Mutational analysis of a minibinder against PTS lactose/cellobiose transporter subunit IIA

The target is the PTS lactose/cellobiose transporter subunit IIA from Aerococcus.

Target sequence: MKLMKQDQMETVMGIIVNAGNAKSETMEALKLIKEKEFVQARKKLNKANESLILAHKKQTELLTLEAQGTSVDVDLITIHSQDHLMNAITNYDLVKELIEIFEAL

Starting minibinder sequence: MSESARELARILRRFLSEASDKDSIEAAVLLAIREAGRNREMRRAIREVLEEAAREDGRFDPSQLERFLRMVDAPQ

Predicted complex (target, then binder):
């Protein structure tokens, strides 16, 4: 197993944790939508968006290193971080649309 | 404790405090364990961080924590 440099490990953990937080905040927003608490649901979505911005910054750090010619090791955990990010973005986009739909009902 | 072990513990402690979901916690801990490899000092540092975090009620699924501690204590 290849040991990651601590700087790269910290970046990958940043993607995972911030994407995970965004997903959790998005799912809490969904619960609030079901309770018709739309103001509070939007507050959770705003917090989820802040977490997504942080995760994107970490992903951009990796892409920038690669574009500058630095070899970034690709392993299962690094790939998993991308799963977390894409899942969180998709959930956020979907719940954002759901709040508009349900608020109009 | 070596600087490497202190830094690993600091990083893991930070992300465990920031994480809000089981899957993110899992991935962070597994990444730390992999970084530690066979280094017993780093593994002990991970175990201490896990035990600190576990004092917070509901931080870990009980089976999740048991698995982490087994991995940290196992020879690699």
């Amino acid at each position: 197993m290849k040991l990651m440099k601590q700087d790269q490990m910290e970046t990958v953990m940043g993607i995972i944790v911030n994407a995970g937080n965004a997903k959790s905040e998005t799912m809490e927003a969904l619960k609030l939508i079901k309770e018709k608490e739309f103001v509070q649901a939007r507050k959770k979505l705003n917090k989820a968006n802040e977490s997504l911005i942080l995760a994107h910054k970490k992903q951009t750090e990796l892409l920038t290193l690669e574009a500058q010619g630095t070899s970034v090791d690709v392993d299962l955990i690094t790939i998993h971080s991308q799963d977390h990010l894409m899942n969180a973005i998709t959930n956020y986009d979907l719940v954002k649309e759901l709040i508009e739909i349900f608020e109009a009902l | 404790m070596s600087e490497s072990a202190r830094e690993l513990a600091r990083i893991l402690r930070r992300f465990l405090s920031e994480a809000s979901d089981k899957d993110s916690i899992e991935a962070a801990v597994l990444l730390a364990i992999r970084e530690a490899g066979r280094n017993r000092e780093m593994r002990r540092a991970i175990r201490e961080v896990l035990e600190e975090a576990a004092r917070e009620d509901g931080r870990f699924d009980p089976s999740q924590l048991e698995r982490f501690l087994r991995m940290v204590d196992a020879p690699q």

All structures, and all verdicts on whether a mutation strengthens, weakens or maintains binding, come from computation rather than measurement.

Mutating Leu31 to Val, in the binder's second helix, is computed to be neutral. Leucine lies against the target's Met9, Val12, Met13 and Ile77, and the shorter valine loses only Val12. A smaller hydrophobic residue apparently covers this patch adequately. The starting design remains the incumbent, the best design so far and the one to which each new mutation is applied.

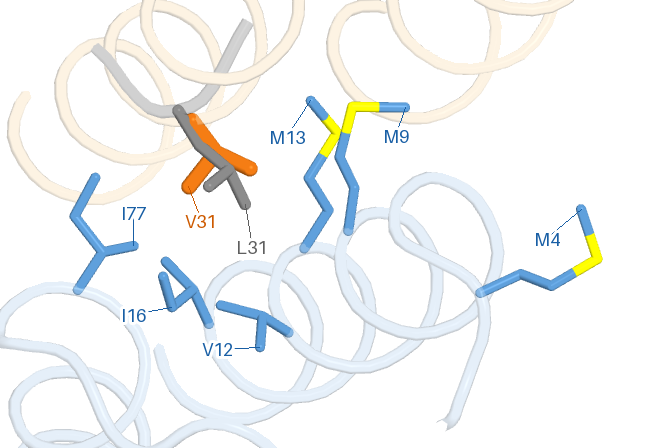
Leu31 to Val, with the old side chain in gray, the new one in orange and target residues, including Met9, Val12, Met13 and Ile77, in blue. Each close-up shows one of several predicted models, with close polar atoms joined by dashes; the discussion ignores those that don't recur across predictions.

Ser20 to Glu, in the loop between the binder's first two helices, is computed to be favorable. The backbone hydrogen bond to the target's Asn21 persists, while serine's side-chain bond gives way to packing against Asn21 and Glu25. Elsewhere, binder Leu12 reaches target Met13 and binder Asp23 forms a salt bridge with target Lys23, although binder Ala19 leaves target Val17. The gains may outweigh the repulsion expected near Glu25. This design becomes the incumbent.

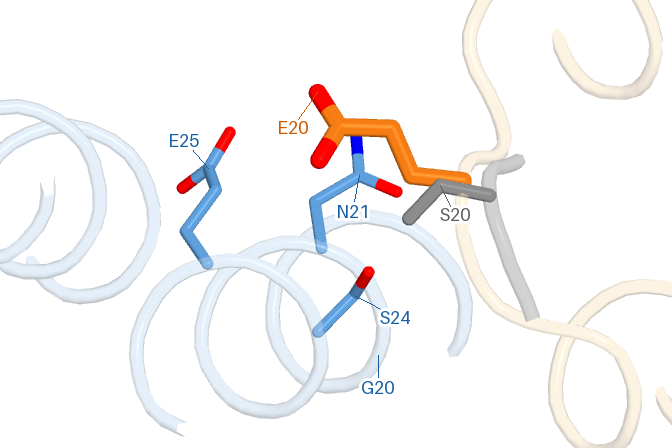
Ser20 to Glu, beside target Gly20, Asn21, Ser24 and Glu25.

Replacing Phe15 with Asn in the first helix is computed to be strongly unfavorable. The phenyl ring spans the target's Glu10, Met13, Gly14 and Val17, and with asparagine no reliable complex is predicted. Glycine leaves room on a helix surface for a broad ring, which a small polar amide probably cannot replace.

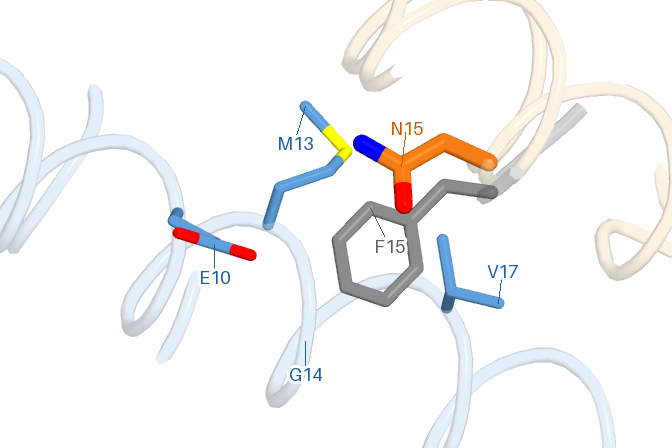
Phe15 to Asn, with target Glu10, Met13, Gly14 and Val17.

Glu7 to Leu, also in the first helix, is computed to be unfavorable. The glutamate rests against the target's Gln6, and the mutant cannot be placed on the target with confidence. The contacts do not explain this loss, though a polar residue may simply suit the neighboring glutamine better.

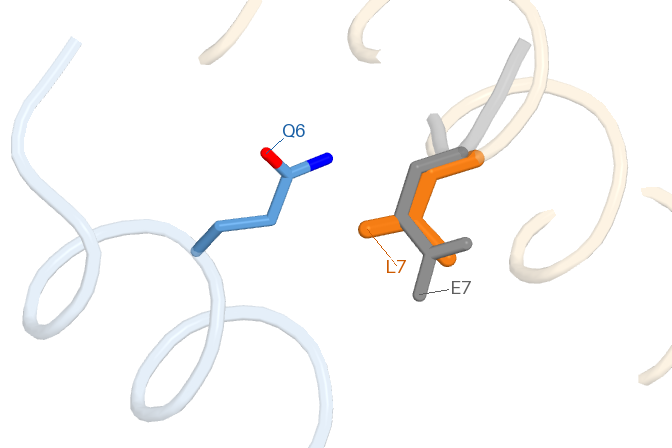
Glu7 to Leu, near target Gln6.

In the second helix, Ala28 to Lys is computed to be strongly unfavorable. Alanine sits against the target's Met13, whereas the lysine design has no well-defined binding mode. A long, charged side chain is presumably hard to accommodate on this close-fitting nonpolar surface.

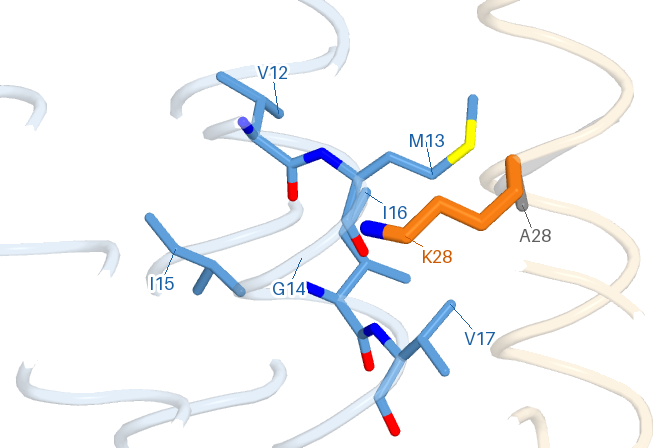
Ala28 to Lys, laid onto the earlier design's pose, with target Met13, Ile16, Val17 and their neighbors.

Ser4 to Gln, near the start of the first helix, is computed to leave binding essentially unchanged. Both residues hydrogen-bond to the target's Gln6 through their backbone, which may be why the side chain matters little. The incumbent keeps serine.

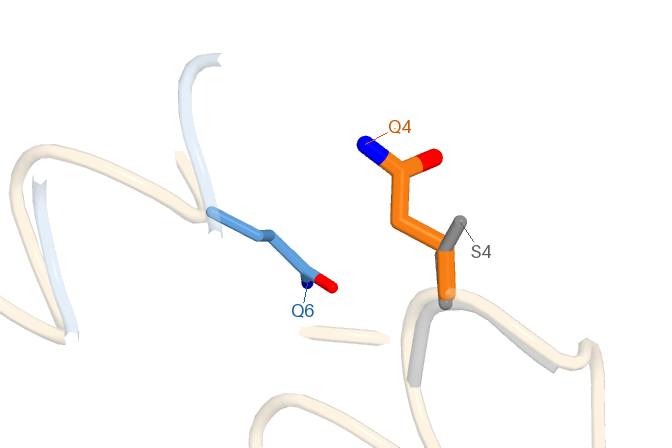
Ser4 to Gln, next to target Gln6.

At the other end of that helix, Glu18 to Phe is computed to be neutral. The backbone hydrogen bond to the target's Asn21 survives, and the ring adds contact with target Val17. This extra packing brings no net predicted benefit, and the mutation is not carried forward.

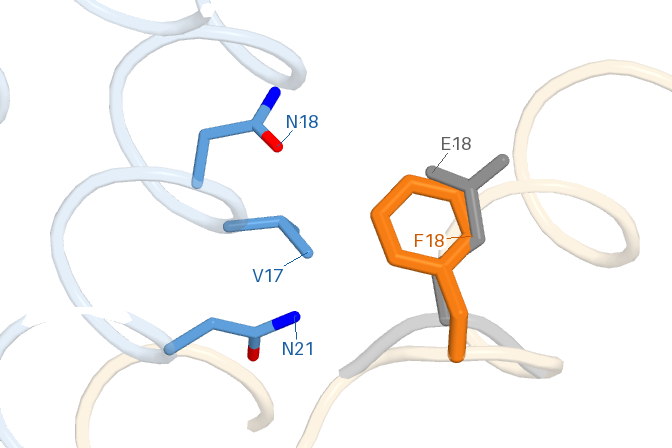
Glu18 to Phe, with target Val17, Asn18 and Asn21.

The design carrying Ala32 to Met, in the second helix, is computed to be unfavorable. Alanine only grazes the target's Met9 and Met13, and methionine leaves the placement of the binder uncertain. Such light contact need not mean spare room, and a longer side chain may crowd the interface even when hydrophobic.

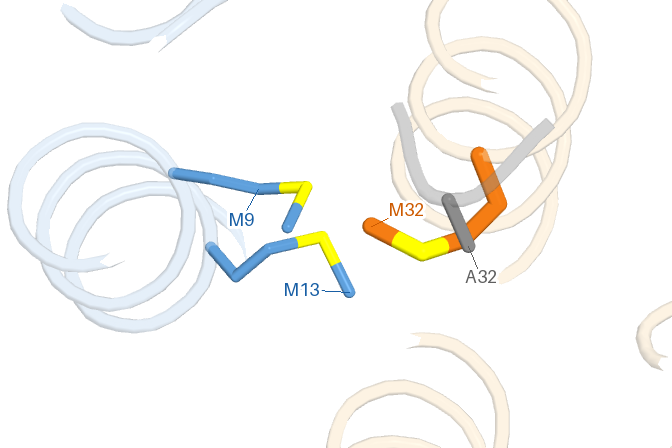
Ala32 to Met, facing target Met9 and Met13.

Exchanging Leu8 for Met in the first helix is computed to be neutral. Either side chain lies against the target's Met9, as suits two nonpolar residues of similar size. Binder Arg34 loses its contact with target Ile77, and binder Glu35 with target Gln6, at no evident cost. Leucine stays.

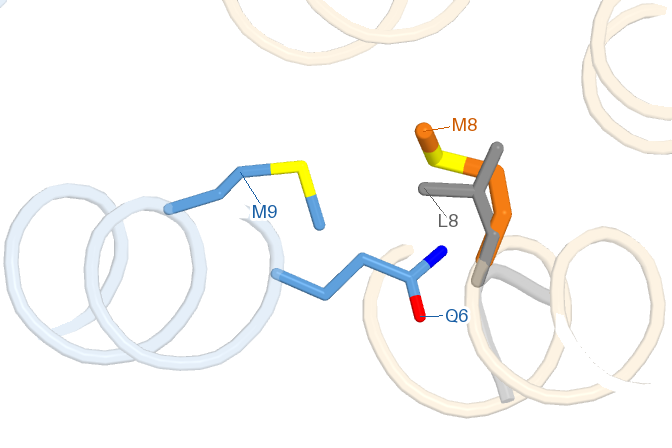
Leu8 to Met, with target Gln6 and Met9.

Glu18 to Leu is computed to be unfavorable. The backbone still bonds to the target's Asn21, and binder Ala19 regains target Val17, but the salt bridge from binder Asp23 to target Lys23 disappears. That loss may contribute. Removal of the glutamate's charge is not a sufficient explanation, since phenylalanine is tolerated here.

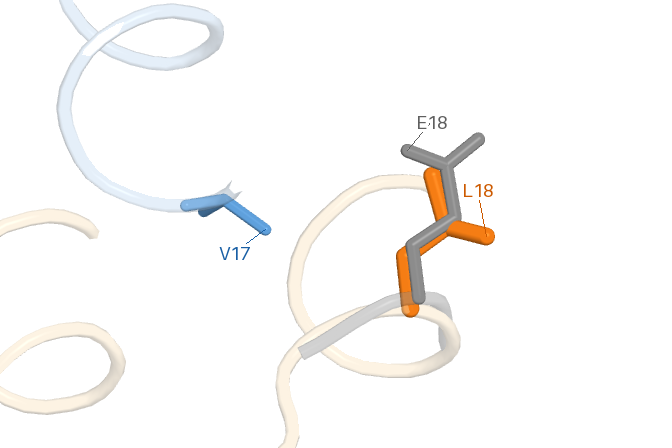
Glu18 to Leu, near target Val17.

For Ile11 to Arg, in the middle of the first helix, the effect is computed to be strongly unfavorable. Isoleucine nestles among the target's Met9, Glu10 and Met13, and arginine yields no dependable model of the complex. Although it could in principle pair with Glu10, placing a charge against the methionines probably costs much more.

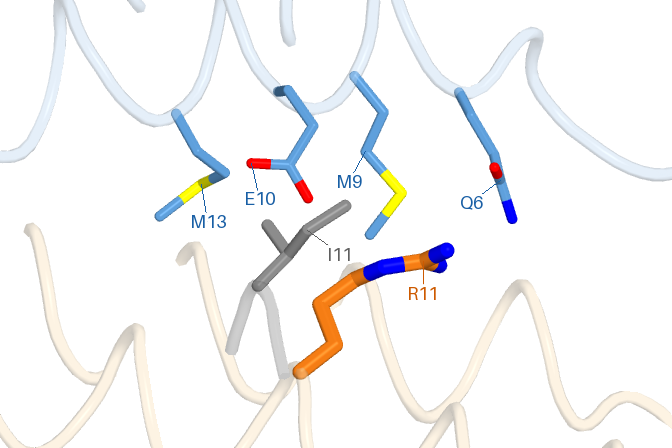
Ile11 to Arg, among target Gln6, Met9, Glu10 and Met13.

Leu30 to Pro, within the second helix, is computed to be unfavorable. Leucine only brushes the target's Ile77, and proline makes no persistent contact. Binder Leu12 loses target Met13, while binder Phe15 shifts from target Glu10 and Gly14 toward Ile16. Proline lacks the amide hydrogen needed for helical bonding, so these distant changes may reflect a distorted scaffold.

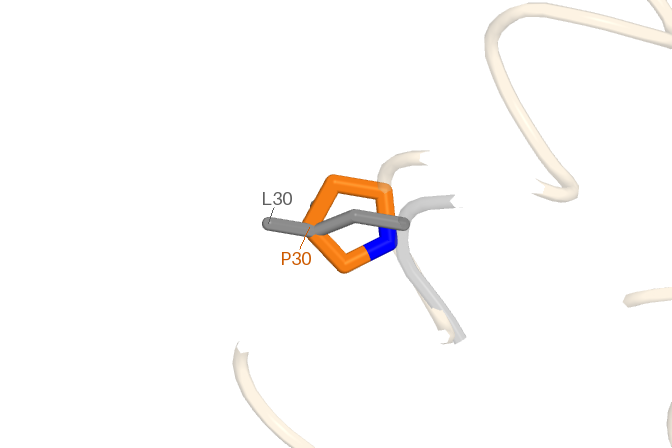
Leu30 to Pro, with no target residue close enough to be drawn.

Further along the second helix, Arg34 to Met is computed to be neutral. Methionine preserves the contact with the target's Ile77 but gives up the salt bridge to Asp75. That bridge therefore seems dispensable, at least when a nonpolar chain still covers Ile77. The incumbent retains arginine.

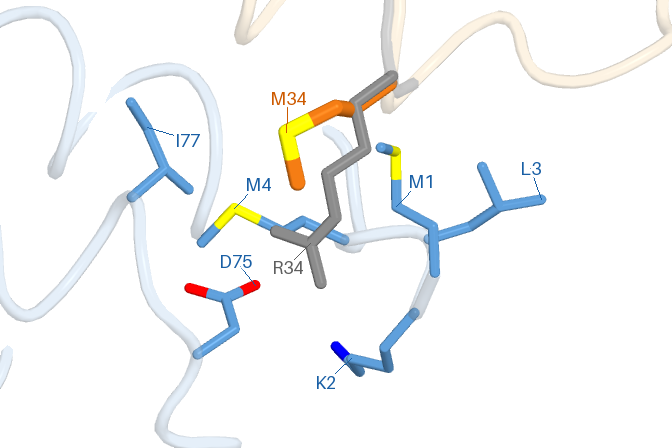
Arg34 to Met, with target Met4, Asp75, Ile77 and nearby residues.

Ala28 to Val is computed to be favorable. Like alanine, valine contacts the target's Met13. Binder Ala19 returns to target Val17, while binder Leu12, Asp23 and Ser24 lose their packing or pairing with target Met13, Lys23 and Ile16, respectively. Taken with the lysine result, this suggests room for a little more bulk if it is compact and nonpolar. The design becomes the incumbent, carrying Glu20 and Val28.

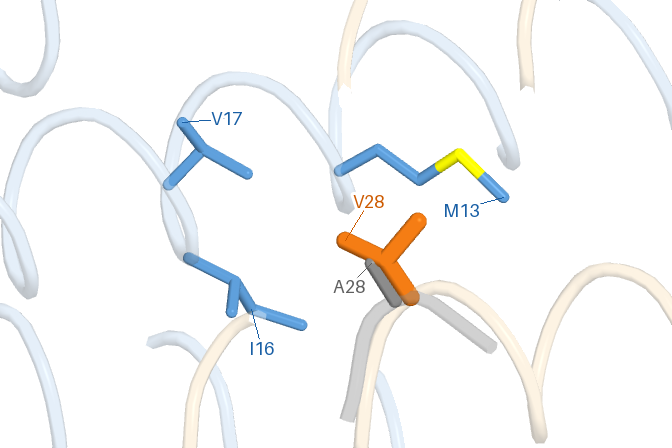
Ala28 to Val, with target Met13, Ile16 and Val17.

Shortening Glu18 to Ala is computed to be unfavorable. The backbone bond to the target's Asn21 again remains, but binder Glu20 no longer rests against target Glu25. Because every residue tried at position 18 keeps that bond, the side chain may act indirectly through the adjoining loop. The contacts do not settle why glutamate and phenylalanine fare better than leucine and alanine.

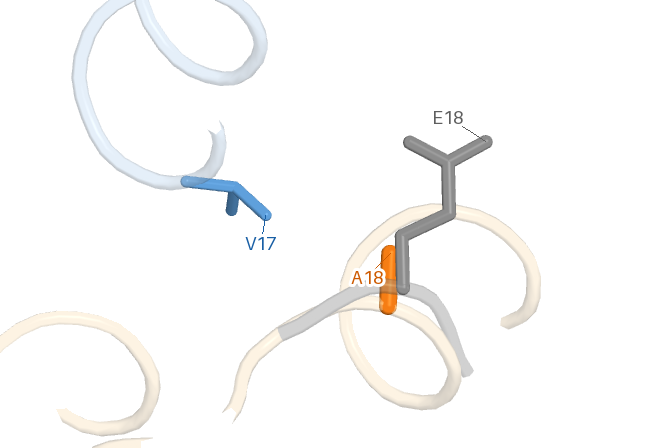
Glu18 to Ala, near target Val17.

Combining Arg14 to Phe in the first helix with Leu31 to Val in the second is computed to be unfavorable. Arginine's salt bridge to the target's Glu10 is lost, and phenylalanine finds no stable partner. Valine again gives up target Val12, binder Glu20 loses target Glu25, and binder Glu35 loses target Lys5 and Gln6. The earlier neutrality of Val31 points toward Phe14 as the cause, but that mutation is not tested alone and the incumbent has since changed.

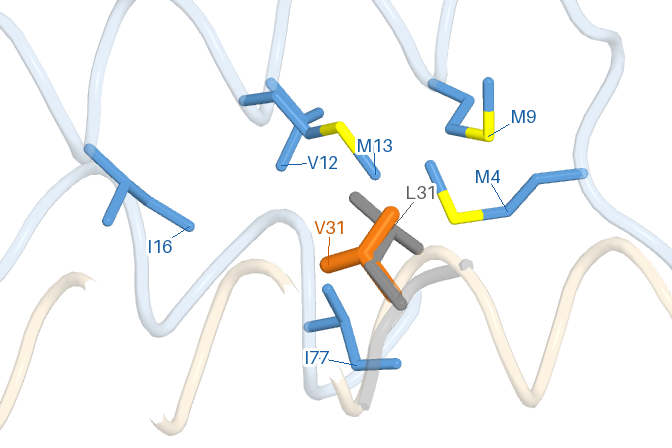
Leu31 to Val in the double mutant, with target Met9, Val12, Met13 and Ile77.

Glu35 to Tyr, toward the end of the second helix, is computed to be favorable. Both residues contact the target's Lys5, Gln6 and Met9, but an aromatic ring plausibly covers the methionine and the aliphatic parts of its neighbors better than a carboxylate does. Target Gln6 also changes partners, gaining binder Ile11 and losing binder Ser4 and Glu7. Tyr35 joins Glu20 and Val28 in the new incumbent.

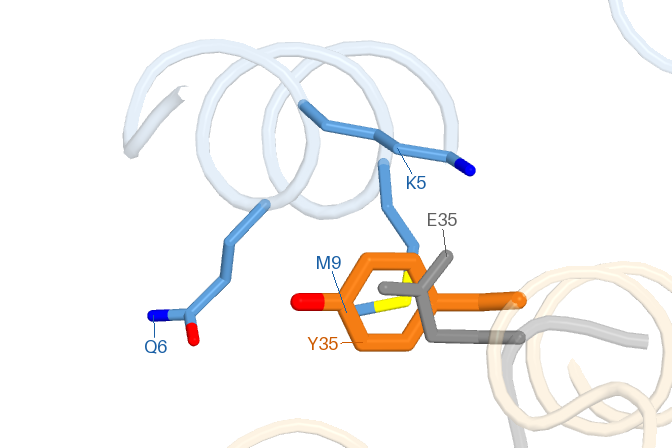
Glu35 to Tyr, with target Lys5, Gln6 and Met9.

Ala32 to Arg is computed to be strongly unfavorable. Where alanine makes only glancing contact, arginine hydrogen-bonds to the target's Gln6 and presses against Met13. However, binder Leu8 and Ile11 both lose target Met9, binder Leu31 loses target Val12, and binder Glu7 approaches the like-charged target Glu10. As with methionine, a long side chain here appears to disturb the surrounding packing, and the new hydrogen bond does not compensate.

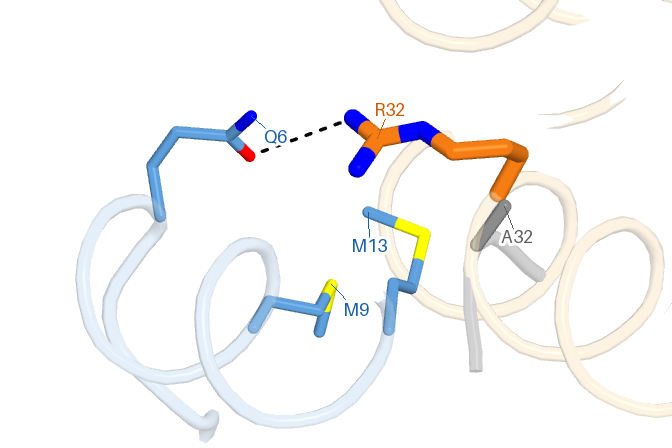
Ala32 to Arg, with target Gln6, Met9 and Met13.

Pairing Ala27 to Leu with Leu31 to Val, a turn apart in the second helix, is computed to be favorable. Alanine touches only the target's Ile16, whereas leucine also reaches His80 and His84. Valine this time keeps all of Leu31's partners, including Val12. Binder Arg14 and Phe15 lose their interactions with target Glu10, and binder Arg34 leaves target Ile77. The wider reach of Leu27 is a plausible source of the gain, but it is never tested without Val31, so the credit belongs to the pair. Both mutations are kept.

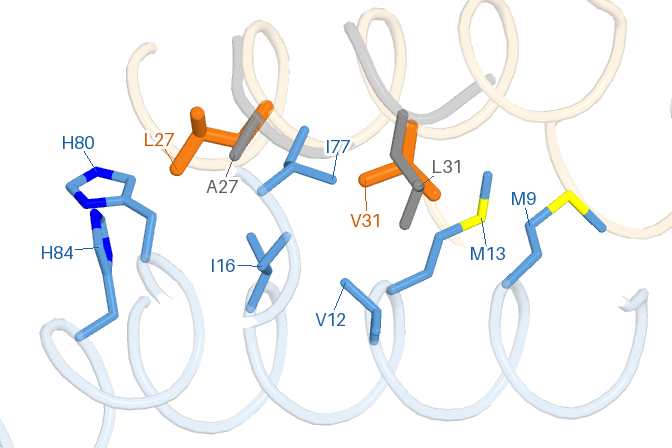
Ala27 to Leu and Leu31 to Val, with target Met9, Val12, Met13, Ile16, Ile77, His80 and His84.

This design is the best overall, differing from the start by Ser20 to Glu, Ala27 to Leu, Ala28 to Val, Leu31 to Val and Glu35 to Tyr. Its interface is predicted with confidence, and it is computed to be far more favorable than the starting design.

Final minibinder sequence: MSESARELARILRRFLSEAEDKDSIELVVLVAIRYAGRNREMRRAIREVLEEAAREDGRFDPSQLERFLRMVDAPQ

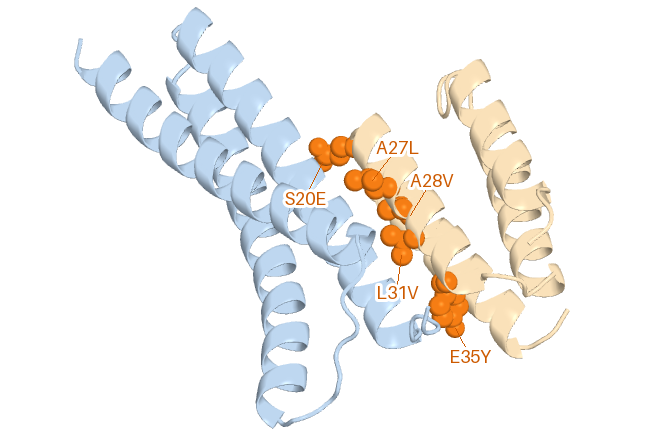
The final complex, with the target in pale blue, the binder in pale orange and the side chains that differ from the start as orange spheres.

The predictions favor a binder that covers the target's Met9, Val12, Met13, Ile16, Val17 and Ile77 with well-fitted nonpolar side chains. On the binder's first helix, this means leucine or methionine at position 8, a hydrophobic residue such as isoleucine at 11, and a broad ring at 15 over the target's Gly14. On the second, it means a compact valine at 28, leucine at 27 reaching the target's histidines in combination with valine at 31, a small residue at 32, and tyrosine at 35 against the target's Lys5, Gln6 and Met9. Around this core, glutamate is favored at binder position 20, beside the target's Asn21, and is worth retaining at 7 and 18, while positions 4 and 34 tolerate the substitutions tried.

The predictions disfavor long charged residues at binder positions 11 and 28, a small polar residue at 15, long side chains at 32, proline within the second helix, leucine at 7, and leucine or alanine at 18. Preserving the hydrophobic fit appears to matter more than any individual hydrogen bond or salt bridge around it.